Biochemist: What makes this site a hard chemical problem? The target is the IDEAL domain-containing protein from Exiguobacterium, and the patch in question joins greasy helix faces to loops that carry charges of both signs.

Structural biologist: A binder has to do two jobs at once. It must cover the nonpolar helix surface with side chains that are content to leave water, and it must answer the loops' charges and exposed backbone groups, because a polar group buried without a partner is costly. Every structure and every binding outcome we discuss is a computer prediction; nothing here is measured.

Biochemist: These are the two chains, numbered from the first residue of each.
Target sequence: MTERKQRFLRRILTYYTLKRRESKWIIDYWLRNDSKLEQVHFVQNAMFAPKAMIITTYGFDADPFLFKKGEVKTTDPEKAYHDIRLTDEPLYIELNFQGMMMDDEYLSLLEENPFRPEVAVEPKLADAAMNFIAATVNRQEEERLVRLIDEALDARDKHRFQSLSDELRIIRSQL
Starting binder, a minibinder of 63 residues: MKKKFNLTPEQLDSVFDKVYDYAKENGLSKETARFFYEVLADQAGYSKNTGDIFIKRHFKKKS

The predicted pose of the binder on its target:
């Protein structure tokens, strides 16, 4: 796990620019201190945690830096740097960078945030959500299939046309 | 376990946008919308963390 965190953080420093340059000091420190990095947990909604940090790169619209310890917050990465060097406790980090939702390495490192409140949902609302999502995805898939069928017709590809038309029929039977 | 959707990243992003439009039109709270995002992420083969990323994108706090 620590090796995967190191590989990811090196890639972030290589391809992104942190909005606060002092945040690089923190990441460089973790890259040199495995025991400290092992206590770093990548999560979303980090501010629910008792010890938390937000680090943001250019290209992402969010707070440049935030560090929380209990009820105390600071936007000063230097203060955070001193704290993490002097303490040995779990730290929950919310890292913001462009393209993060398409970044398989980052997504594999993300942990569920144990401090995040769970949403209580009525079964009726759960059914409504599943039905709406399925309908929306099927409608979008229908649009995709129509485009591909048009392309197959233009290319005079009979086998592809037939295969796509069969798929479209199935999707439409679900609408 | 339900069949996962085979969506391109562009298609997935578009579906999240449509769920956000639905939430706005129907006055859904952020927490209710978060549940919809969790369902979509799960159906697409992703964790609820992915849903939280889109919640952050759509329900940003202005500062």
């Amino acid at each position: 796990m620590t090796e995967r965190k190191q590989r990811f953080l090196r890639r972030i420093l290589t391809y992104y620019t942190l909005k606060r340059r002092e945040s690089k000091w923190i990441i460089d420190y973790w890259l040199r201190n495995d025991s400290k990095l092992e206590q770093v947990h990548f999560v979303q909604n980090a501010m629910f945690a008792p010890k938390a940090m937000i680090i943001t790169t250019y290209g992402f619209d969010a707070d440049p830096f935030l560090f929380k310890k209990g009820e105390v917050k600071t936007t000063d990465p230097e203060k955070a740097y001193h704290d993490i060097r002097l303490t040995d406790e779990p730290l929950y980090i919310e890292l913001n960078f462009q393209g993060m939702m398409m970044d398989d390495e980052y997504l594999s490192l993300l942990e569920e945030n144990p401090f995040r409140p769970e949403v209580a949902v009525e079964p009726k609302l759960a059914d409504a959500a599943m039905n709406f999502i399925a309908a929306t995805v099927n409608r979008q898939e229908e649009e995709r299939l129509v485009r591909l069928i048009d392309e197959a017709l233009d290319a005079r590809d009979k086998h592809r046309f037939q295969s796509l038309s069969d798929e479209l029929r199935i999707i439409r039977s679900q609408l | 376990m339900k069949k996962k959707f085979n969506l391109t990243p562009e298609q997935l992003d578009s579906v999240f946008d449509k769920v956000y439009d639905y939430a706005k039109e129907n006055g859904l709270s952020k927490e209710t919308a978060r549940f919809f995002y969790e369902v979509l992420a799960d159906q697409a083969g992703y964790s609820k963390n992915t849903g939280d990323i889109f919640i952050k994108r759509h329900f940003k706090k202005k500062s």

Structural biologist: The binder is three helices. In the starting model, helices 1 and 2 lie mostly against the target's helices, while helix 3 faces mostly its loops.

Biochemist: Trial 1 is F35W/I53V, one mutation in helix 2 and one in helix 3. Classify its effect on interface affinity: enhancing, neutral, or detrimental?

Structural biologist: Detrimental, by prediction, so the starting binder remains the working design. There, the binder's Phe35 packs against the target's Val121, Ala126 and Ala129, and its Ile53 against Gln44, Met100 and Met101. The variant has no reliably modelled pose, so its new contacts can't be read, and the loss can't be assigned to either mutation.

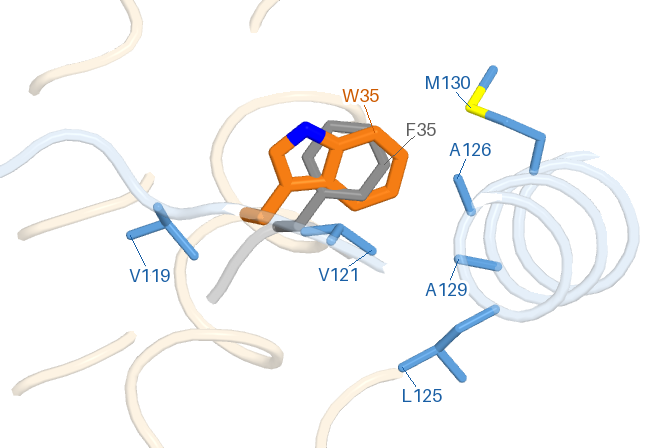
F35W, with the old side chain in gray, the new one in orange and target residues including Val121, Ala126 and Ala129 in blue. The close-ups each come from a single predicted structure, whose polar contacts are dashed; a bond that most other predictions lack is treated as absent in the text.

Biochemist: Trial 2 is V15I/F35M, in helices 1 and 2. True or false: relative to the working design, it would favor binding to the target.

Structural biologist: False; it is predicted to disfavor binding, and strongly. Val15 sits on the target's Val137, and Phe35 on Val121, Ala126 and Ala129. Again the model is too uncertain to show what replaces those contacts. Met35 is still nonpolar but no longer aromatic, which may matter, though Ile15 changes alongside it. The working design stands.

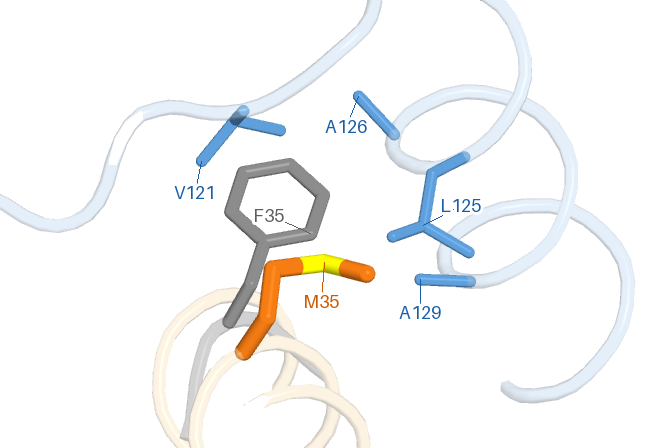
F35M beside target residues Val121, Leu125, Ala126 and Ala129.

Biochemist: Trial 3 is V39Y/T50W, in helices 2 and 3. I'm curious whether it leaves the target bound more firmly than the working design does.

Structural biologist: No, just as firmly, by prediction, and the working design is kept. Tyr39 holds the same neighbors as Val39, the target's Met130 and Ile133. Thr50 only grazes Leu107, whereas Trp50 packs on both Leu107 and Met101. The added contact brings no predicted gain, and the contacts don't say why.

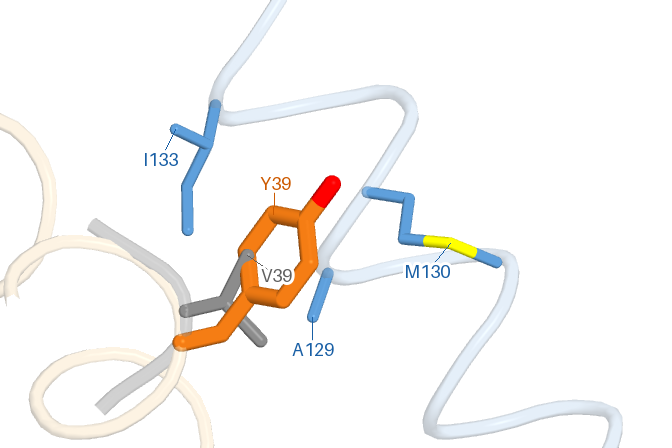
V39Y beside target residues Ala129, Met130 and Ile133.

Biochemist: Trial 4 is I53A/H58F, both in helix 3. Enhancing, neutral, or detrimental?

Structural biologist: Detrimental, with a large predicted loss; the working design doesn't change. Ile53 covers the target's Gln44, Met100 and Met101, while His58 has no lasting contact. No trustworthy pose emerges for the variant. A likely reason is that Ala53 is too small to cover the two methionines, but Phe58 could also contribute.

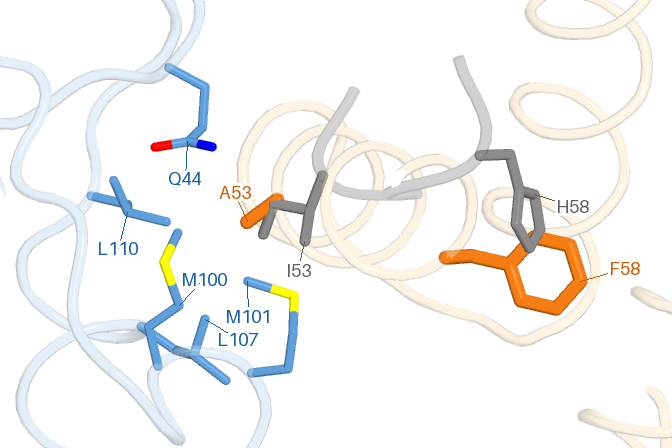
I53A and H58F, with target residues Gln44, Met100, Met101, Leu107 and Leu110.

Biochemist: Trial 5 is F36Y/F54I, in helices 2 and 3. True or false: it would favor binding over the working design.

Structural biologist: False; the prediction is much weaker binding, and neither mutation is carried forward. Phe36 sits among the target's Leu125, Ala129 and Phe132, and Phe54 packs on Met101. The variant's placement is unreliable, so its contacts are unknown. Tyr36 would bring a polar hydroxyl to a nonpolar patch, which is a plausible cost, but Ile54 is there too.

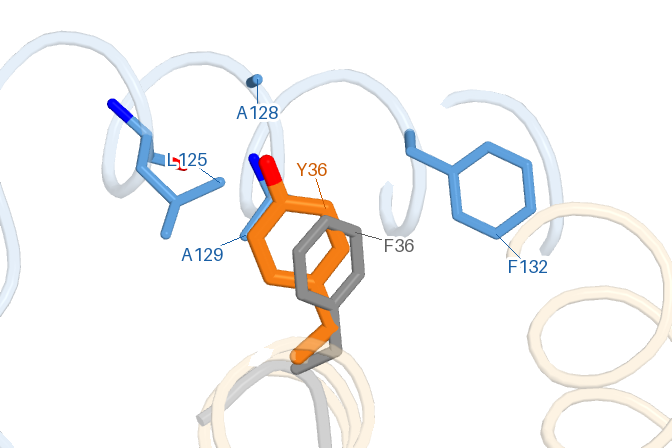
F36Y, laid onto the earlier design's pose, near target residues Leu125, Ala128, Ala129 and Phe132.

Biochemist: Trial 6 is E31R/D52L, again in helices 2 and 3. Does it leave the target bound more firmly than the working design does?

Structural biologist: No, far less firmly, according to the model, so the working design holds. Asp52 packs on the target's Gln44, hydrogen-bonds to Asn45 and forms a salt bridge with Arg116. Glu31 only brushes Val119. The variant's pose is not dependable, but Leu52 cannot pair with Arg116's charge, and that probably hurts. Arg31's share is unknown.

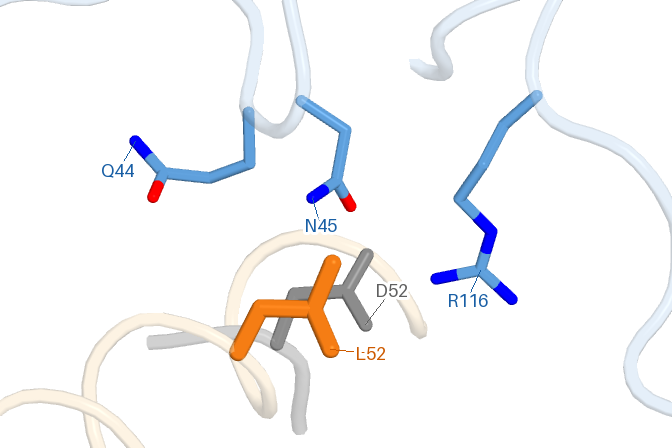
D52L beside target residues Gln44, Asn45 and Arg116.

Biochemist: Trial 7 is L12M/Y22R, both in helix 1. Classify the effect.

Structural biologist: Detrimental, and the predicted drop is large; the working design survives. Leu12 has no steady contact with the target, while Tyr22 packs on its Phe132. The model gives no clear view of Arg22. Swapping an aromatic ring for a positive charge beside a phenylalanine is a plausible cause, though Met12 is not ruled out.

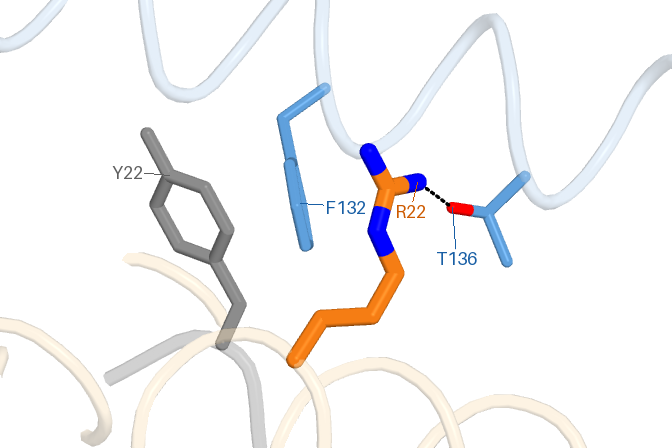
Y22R beside target residues Phe132 and Thr136.

Biochemist: Trial 8 is N49S/I53L, both in helix 3. True or false: it would favor binding to the target.

Structural biologist: True, and by a wide predicted margin. N49S/I53L becomes the working design. Asn49 packs only on the target's Leu110; Ser49 touches Val43, Gln44 and Leu110, and its side chain hydrogen-bonds to the backbone of Gln44 and Glu111. Leu53 keeps all of Ile53's contacts. Nearby, Lys48 gains a salt bridge with Glu112. The small, polar Ser49 seems to suit this loop, but the trial doesn't separate it from Leu53.

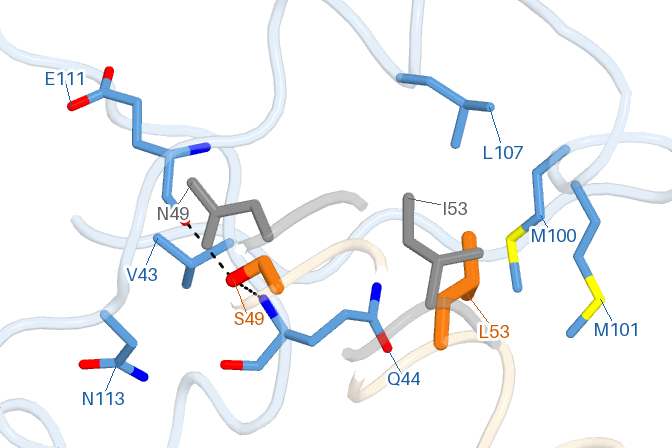
N49S and I53L, with target residues including Val43, Gln44, Met100, Met101 and Glu111.

Biochemist: Trial 9 adds T50V/F54Y to that, still in helix 3. Is the target bound more firmly than by the working design?

Structural biologist: Yes, more firmly, by prediction, and both mutations are carried forward. Thr50 barely meets the target's Leu107 and Leu110; Val50 packs on both, as a nonpolar side chain might be expected to. Tyr54 stays on Met101, as Phe54 did. Glu38 also regains a salt bridge with Arg116 that the previous round had lost. The credit belongs to the pair.

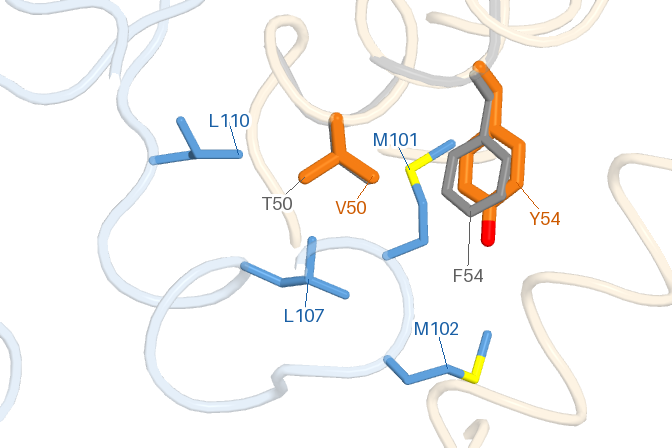
T50V and F54Y, with target residues Met101, Met102, Leu107 and Leu110.

Biochemist: Trial 10 is E10I/Y46W, one in helix 1 and one in the loop before helix 3. Enhancing, neutral, or detrimental?

Structural biologist: Detrimental, with a large predicted loss, so the working design is retained. Tyr46 hydrogen-bonds to the target's Asp104 and packs on Leu107 and Ser108; Trp46 keeps only Leu107. Ile10 does gain packing on Met102, yet that doesn't rescue the pair. Losing the polar partner for Asp104 is a reasonable suspect.

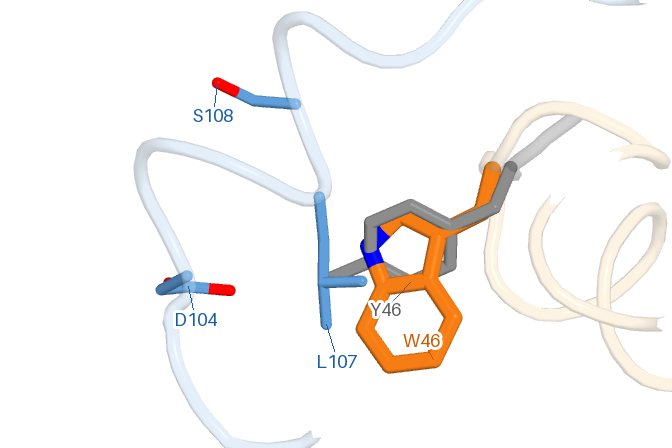
Y46W beside target residues Asp104, Leu107 and Ser108.

Biochemist: Trial 11 is F36L/K48V, in helices 2 and 3. True or false: it would favor binding.

Structural biologist: False; it is expected to disfavor binding, and the working design stays. Leu36 still reaches the target's Ala129 and Phe132 but loses Leu125. Val48 still touches Glu112, but an uncharged side chain can't keep Lys48's salt bridge with it. Either loss could contribute.

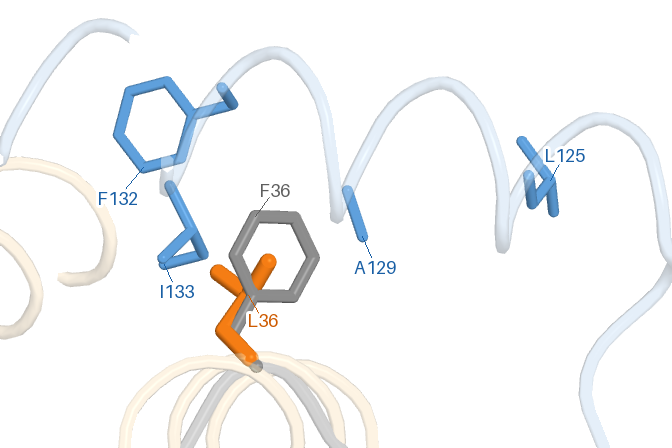
F36L beside target residues Leu125, Ala129, Phe132 and Ile133.

Biochemist: Trial 12 is F5L/V50F, in the loop before helix 1 and in helix 3. Does it hold the target more firmly than the working design?

Structural biologist: No, much less firmly, in the model's view; neither mutation is kept. Phe5 packs on the target's Ala134 and Val137, and Leu5 keeps only Val137. Val50 touches Leu107 and Leu110, and Phe50 keeps only Leu107. The larger ring at 50 covers less here, not more. Each mutation gives up a contact, so the blame can't be divided.

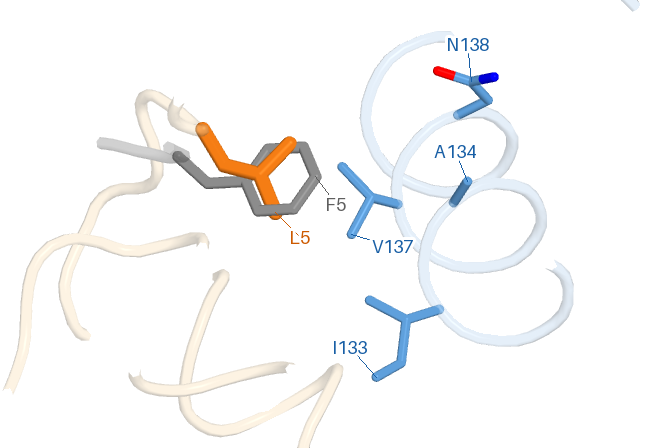
F5L beside target residues Ile133, Ala134, Val137 and Asn138.

Biochemist: Trial 13 is D13V/Y54I, in helices 1 and 3. Classify it.

Structural biologist: Detrimental, by prediction, and the working design is unchanged. Asp13 packs on the target's Met102, and Val13 reaches Met101 as well. Ile54 stays on Met101, just as Tyr54 does. These direct contacts don't explain the loss. Ser49 also gives up Val43, and Lys48 its packing on Glu112, so the damage may be spread out.

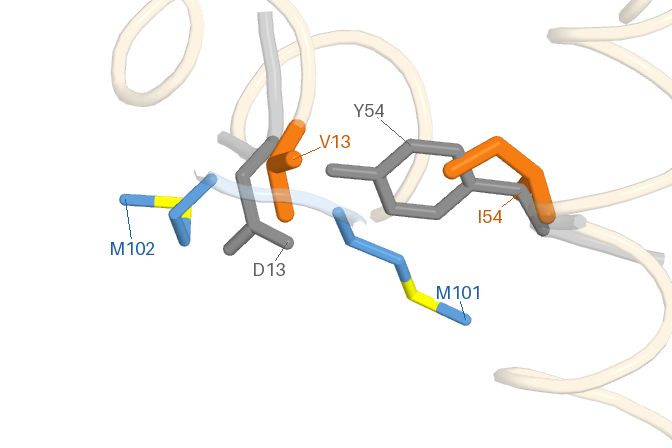
D13V and Y54I, with target residues Met101 and Met102.

Biochemist: Trial 14 is K56D/R57Q, near the end of helix 3. True or false: it would favor binding over the working design.

Structural biologist: True, by prediction, and K56D/R57Q joins the working design. Lys56 hydrogen-bonds to the target's Gln44 and Asn45 and forms a salt bridge with Glu94. Asp56 gives up the salt bridge but keeps both hydrogen bonds. Arg57 packs on Met101; Gln57 packs on Phe60, Met100 and Met101. Perhaps the uncharged Gln57 rests more easily on that nonpolar group, but the two mutations are not tested apart.

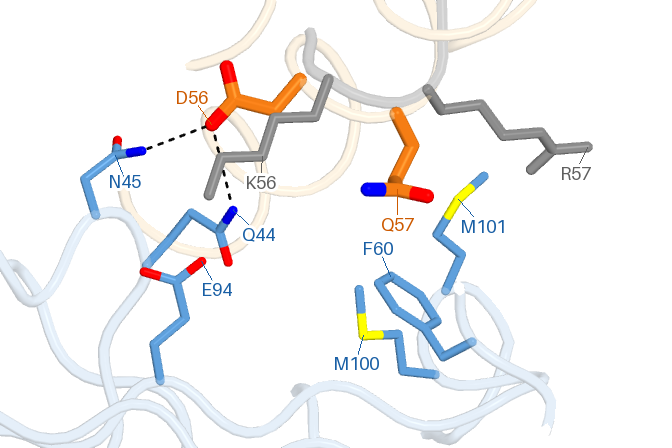
K56D and R57Q, with target residues including Gln44, Asn45, Phe60, Glu94 and Met101.

Biochemist: Trial 15 is E31Y/F35W, both in helix 2, so Trp35 returns with a different partner. Is binding firmer than in the working design?

Structural biologist: No, just as firm, by prediction, and the working design is kept. Tyr31 packs on the target's Val119, which Glu31 only skims, and its side chain hydrogen-bonds to the backbone of Ala120. Trp35 keeps Val119, Val121 and Ala126 but loses Ala129. Gains and losses may cancel. Trp35 is at least tolerable in this setting, so it needn't be what spoils trial 1.

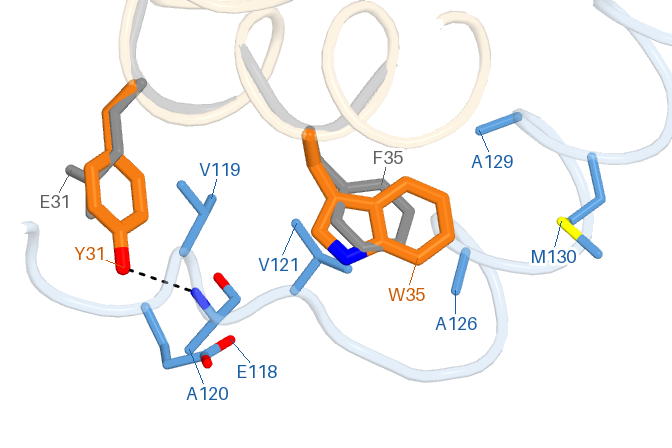
F35W and E31Y, with target residues including Val119, Ala120, Val121, Ala126 and Ala129.

Biochemist: Trial 16 is D13A/Y54F, in helices 1 and 3. Enhancing, neutral, or detrimental?

Structural biologist: Neutral, as predicted, so the working design is not replaced. Ala13 only grazes the target's Met102, where Asp13 packs. Phe54 stays on Met101 but loses the hydrogen bond that Tyr54's side chain makes to Met101's backbone. That bond seems to add little, unless something else in the pair offsets it.

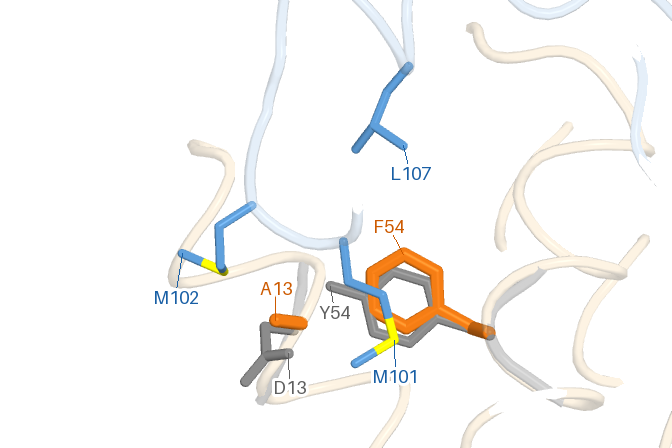
Y54F and D13A, with target residues Met101, Met102 and Leu107.

Biochemist: Trial 17 is F5L/D52T, in the first loop and helix 3. True or false: it would favor binding.

Structural biologist: False; the model expects weaker binding, and the working design remains. Phe5 touches the target's Ile133, Ala134 and Val137, while Leu5 keeps only Val137. Thr52 still packs on Gln44, but, being uncharged, it can't hold Asp52's salt bridge with Arg116. Both changes look costly, in unknown proportion.

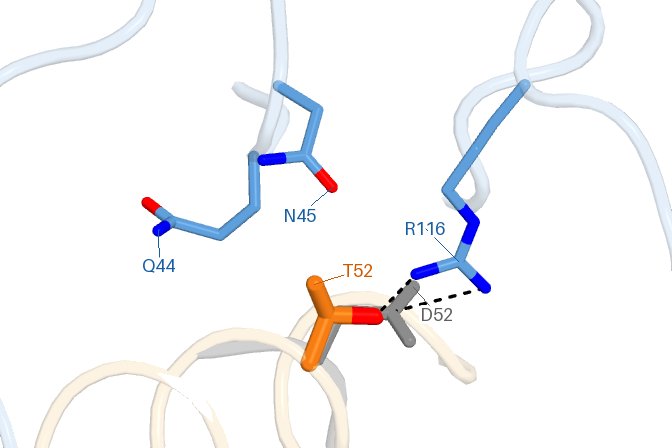
D52T beside target residues Gln44, Asn45 and Arg116.

Biochemist: Trial 18 is D13Y/F36Y, in helices 1 and 2. Does it leave the target bound more firmly than the working design does?

Structural biologist: No, far less firmly, by prediction, and neither mutation is adopted. Tyr13 actually gains, packing on the target's Met101 and Met102 and hydrogen-bonding through its side chain to Met101's backbone. Tyr36 keeps Ala129 and picks up Phe132 but loses Leu125. The polar hydroxyl in this nonpolar patch is again a plausible cost: F36Y has now accompanied two large losses, with different partners.

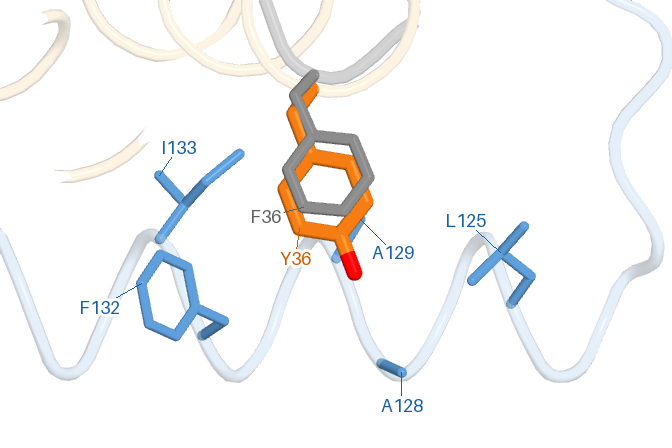
F36Y beside target residues Leu125, Ala128, Ala129, Phe132 and Ile133.

Biochemist: Which design stands at the end?

Structural biologist: The one carrying N49S/I53L, T50V/F54Y and K56D/R57Q, all in helix 3. It is predicted to bind far better than the starting binder, with a confidently modelled interface.
Final design: MKKKFNLTPEQLDSVFDKVYDYAKENGLSKETARFFYEVLADQAGYSKSVGDLYIDQHFKKKS

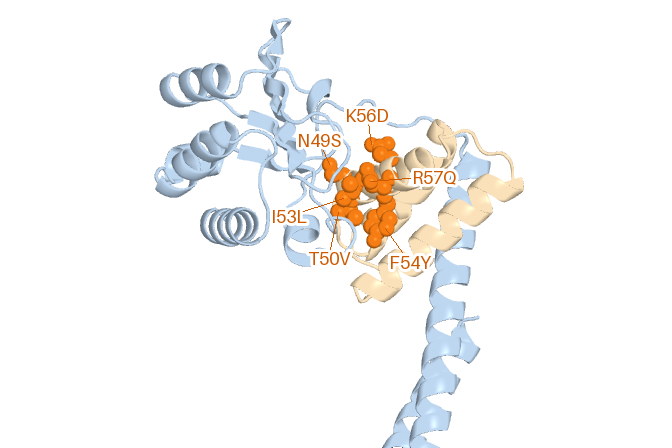
The whole final complex, with the target in pale blue, the binder in pale orange and the side chains that differ from the start as orange spheres.

Biochemist: So what does this target want from a binder?

Structural biologist: Against the target's helices, the predictions favor nonpolar, mostly aromatic side chains. Phe5 covers Ile133, Ala134 and Val137, and Leu5 appears in two losing pairs. Phe36 sits on Leu125 and Ala129, where both Leu and Tyr accompany losses. Phe35 tolerates Trp in one pairing, while Met accompanies a large loss. Tyr22 belongs beside Phe132, where a positive charge looks unwise.

Biochemist: And against the loops?

Structural biologist: There the predictions favor matched polarity. Asp52 answers Arg116, and both uncharged replacements, Leu and Thr, come with losses. Tyr46 serves Asp104 and Leu107 together. Ser49 is small enough to sit close and polar enough to hydrogen-bond to the loop backbone. Asp56 and Gln57 suit the stretch from Gln44 and Asn45 across to Phe60 and the methionines.

Between those polar points, position 53 wants a mid-sized nonpolar side chain, with Leu in the best design and Ala in a large loss. Val50 fits Leu107 and Leu110, while Phe50 falls in a losing pair. Position 54 favors an aromatic ring: Tyr and Phe look interchangeable, and Ile loses in both its pairings.

Biochemist: What should a designer avoid?

Structural biologist: Removing a charge that has a partner, putting a hydroxyl at position 36, and assuming that more contact means tighter binding. Tyr13 and Trp50 both add contacts without a predicted gain. Since every trial changes two residues, these remain leanings about single positions, not proofs.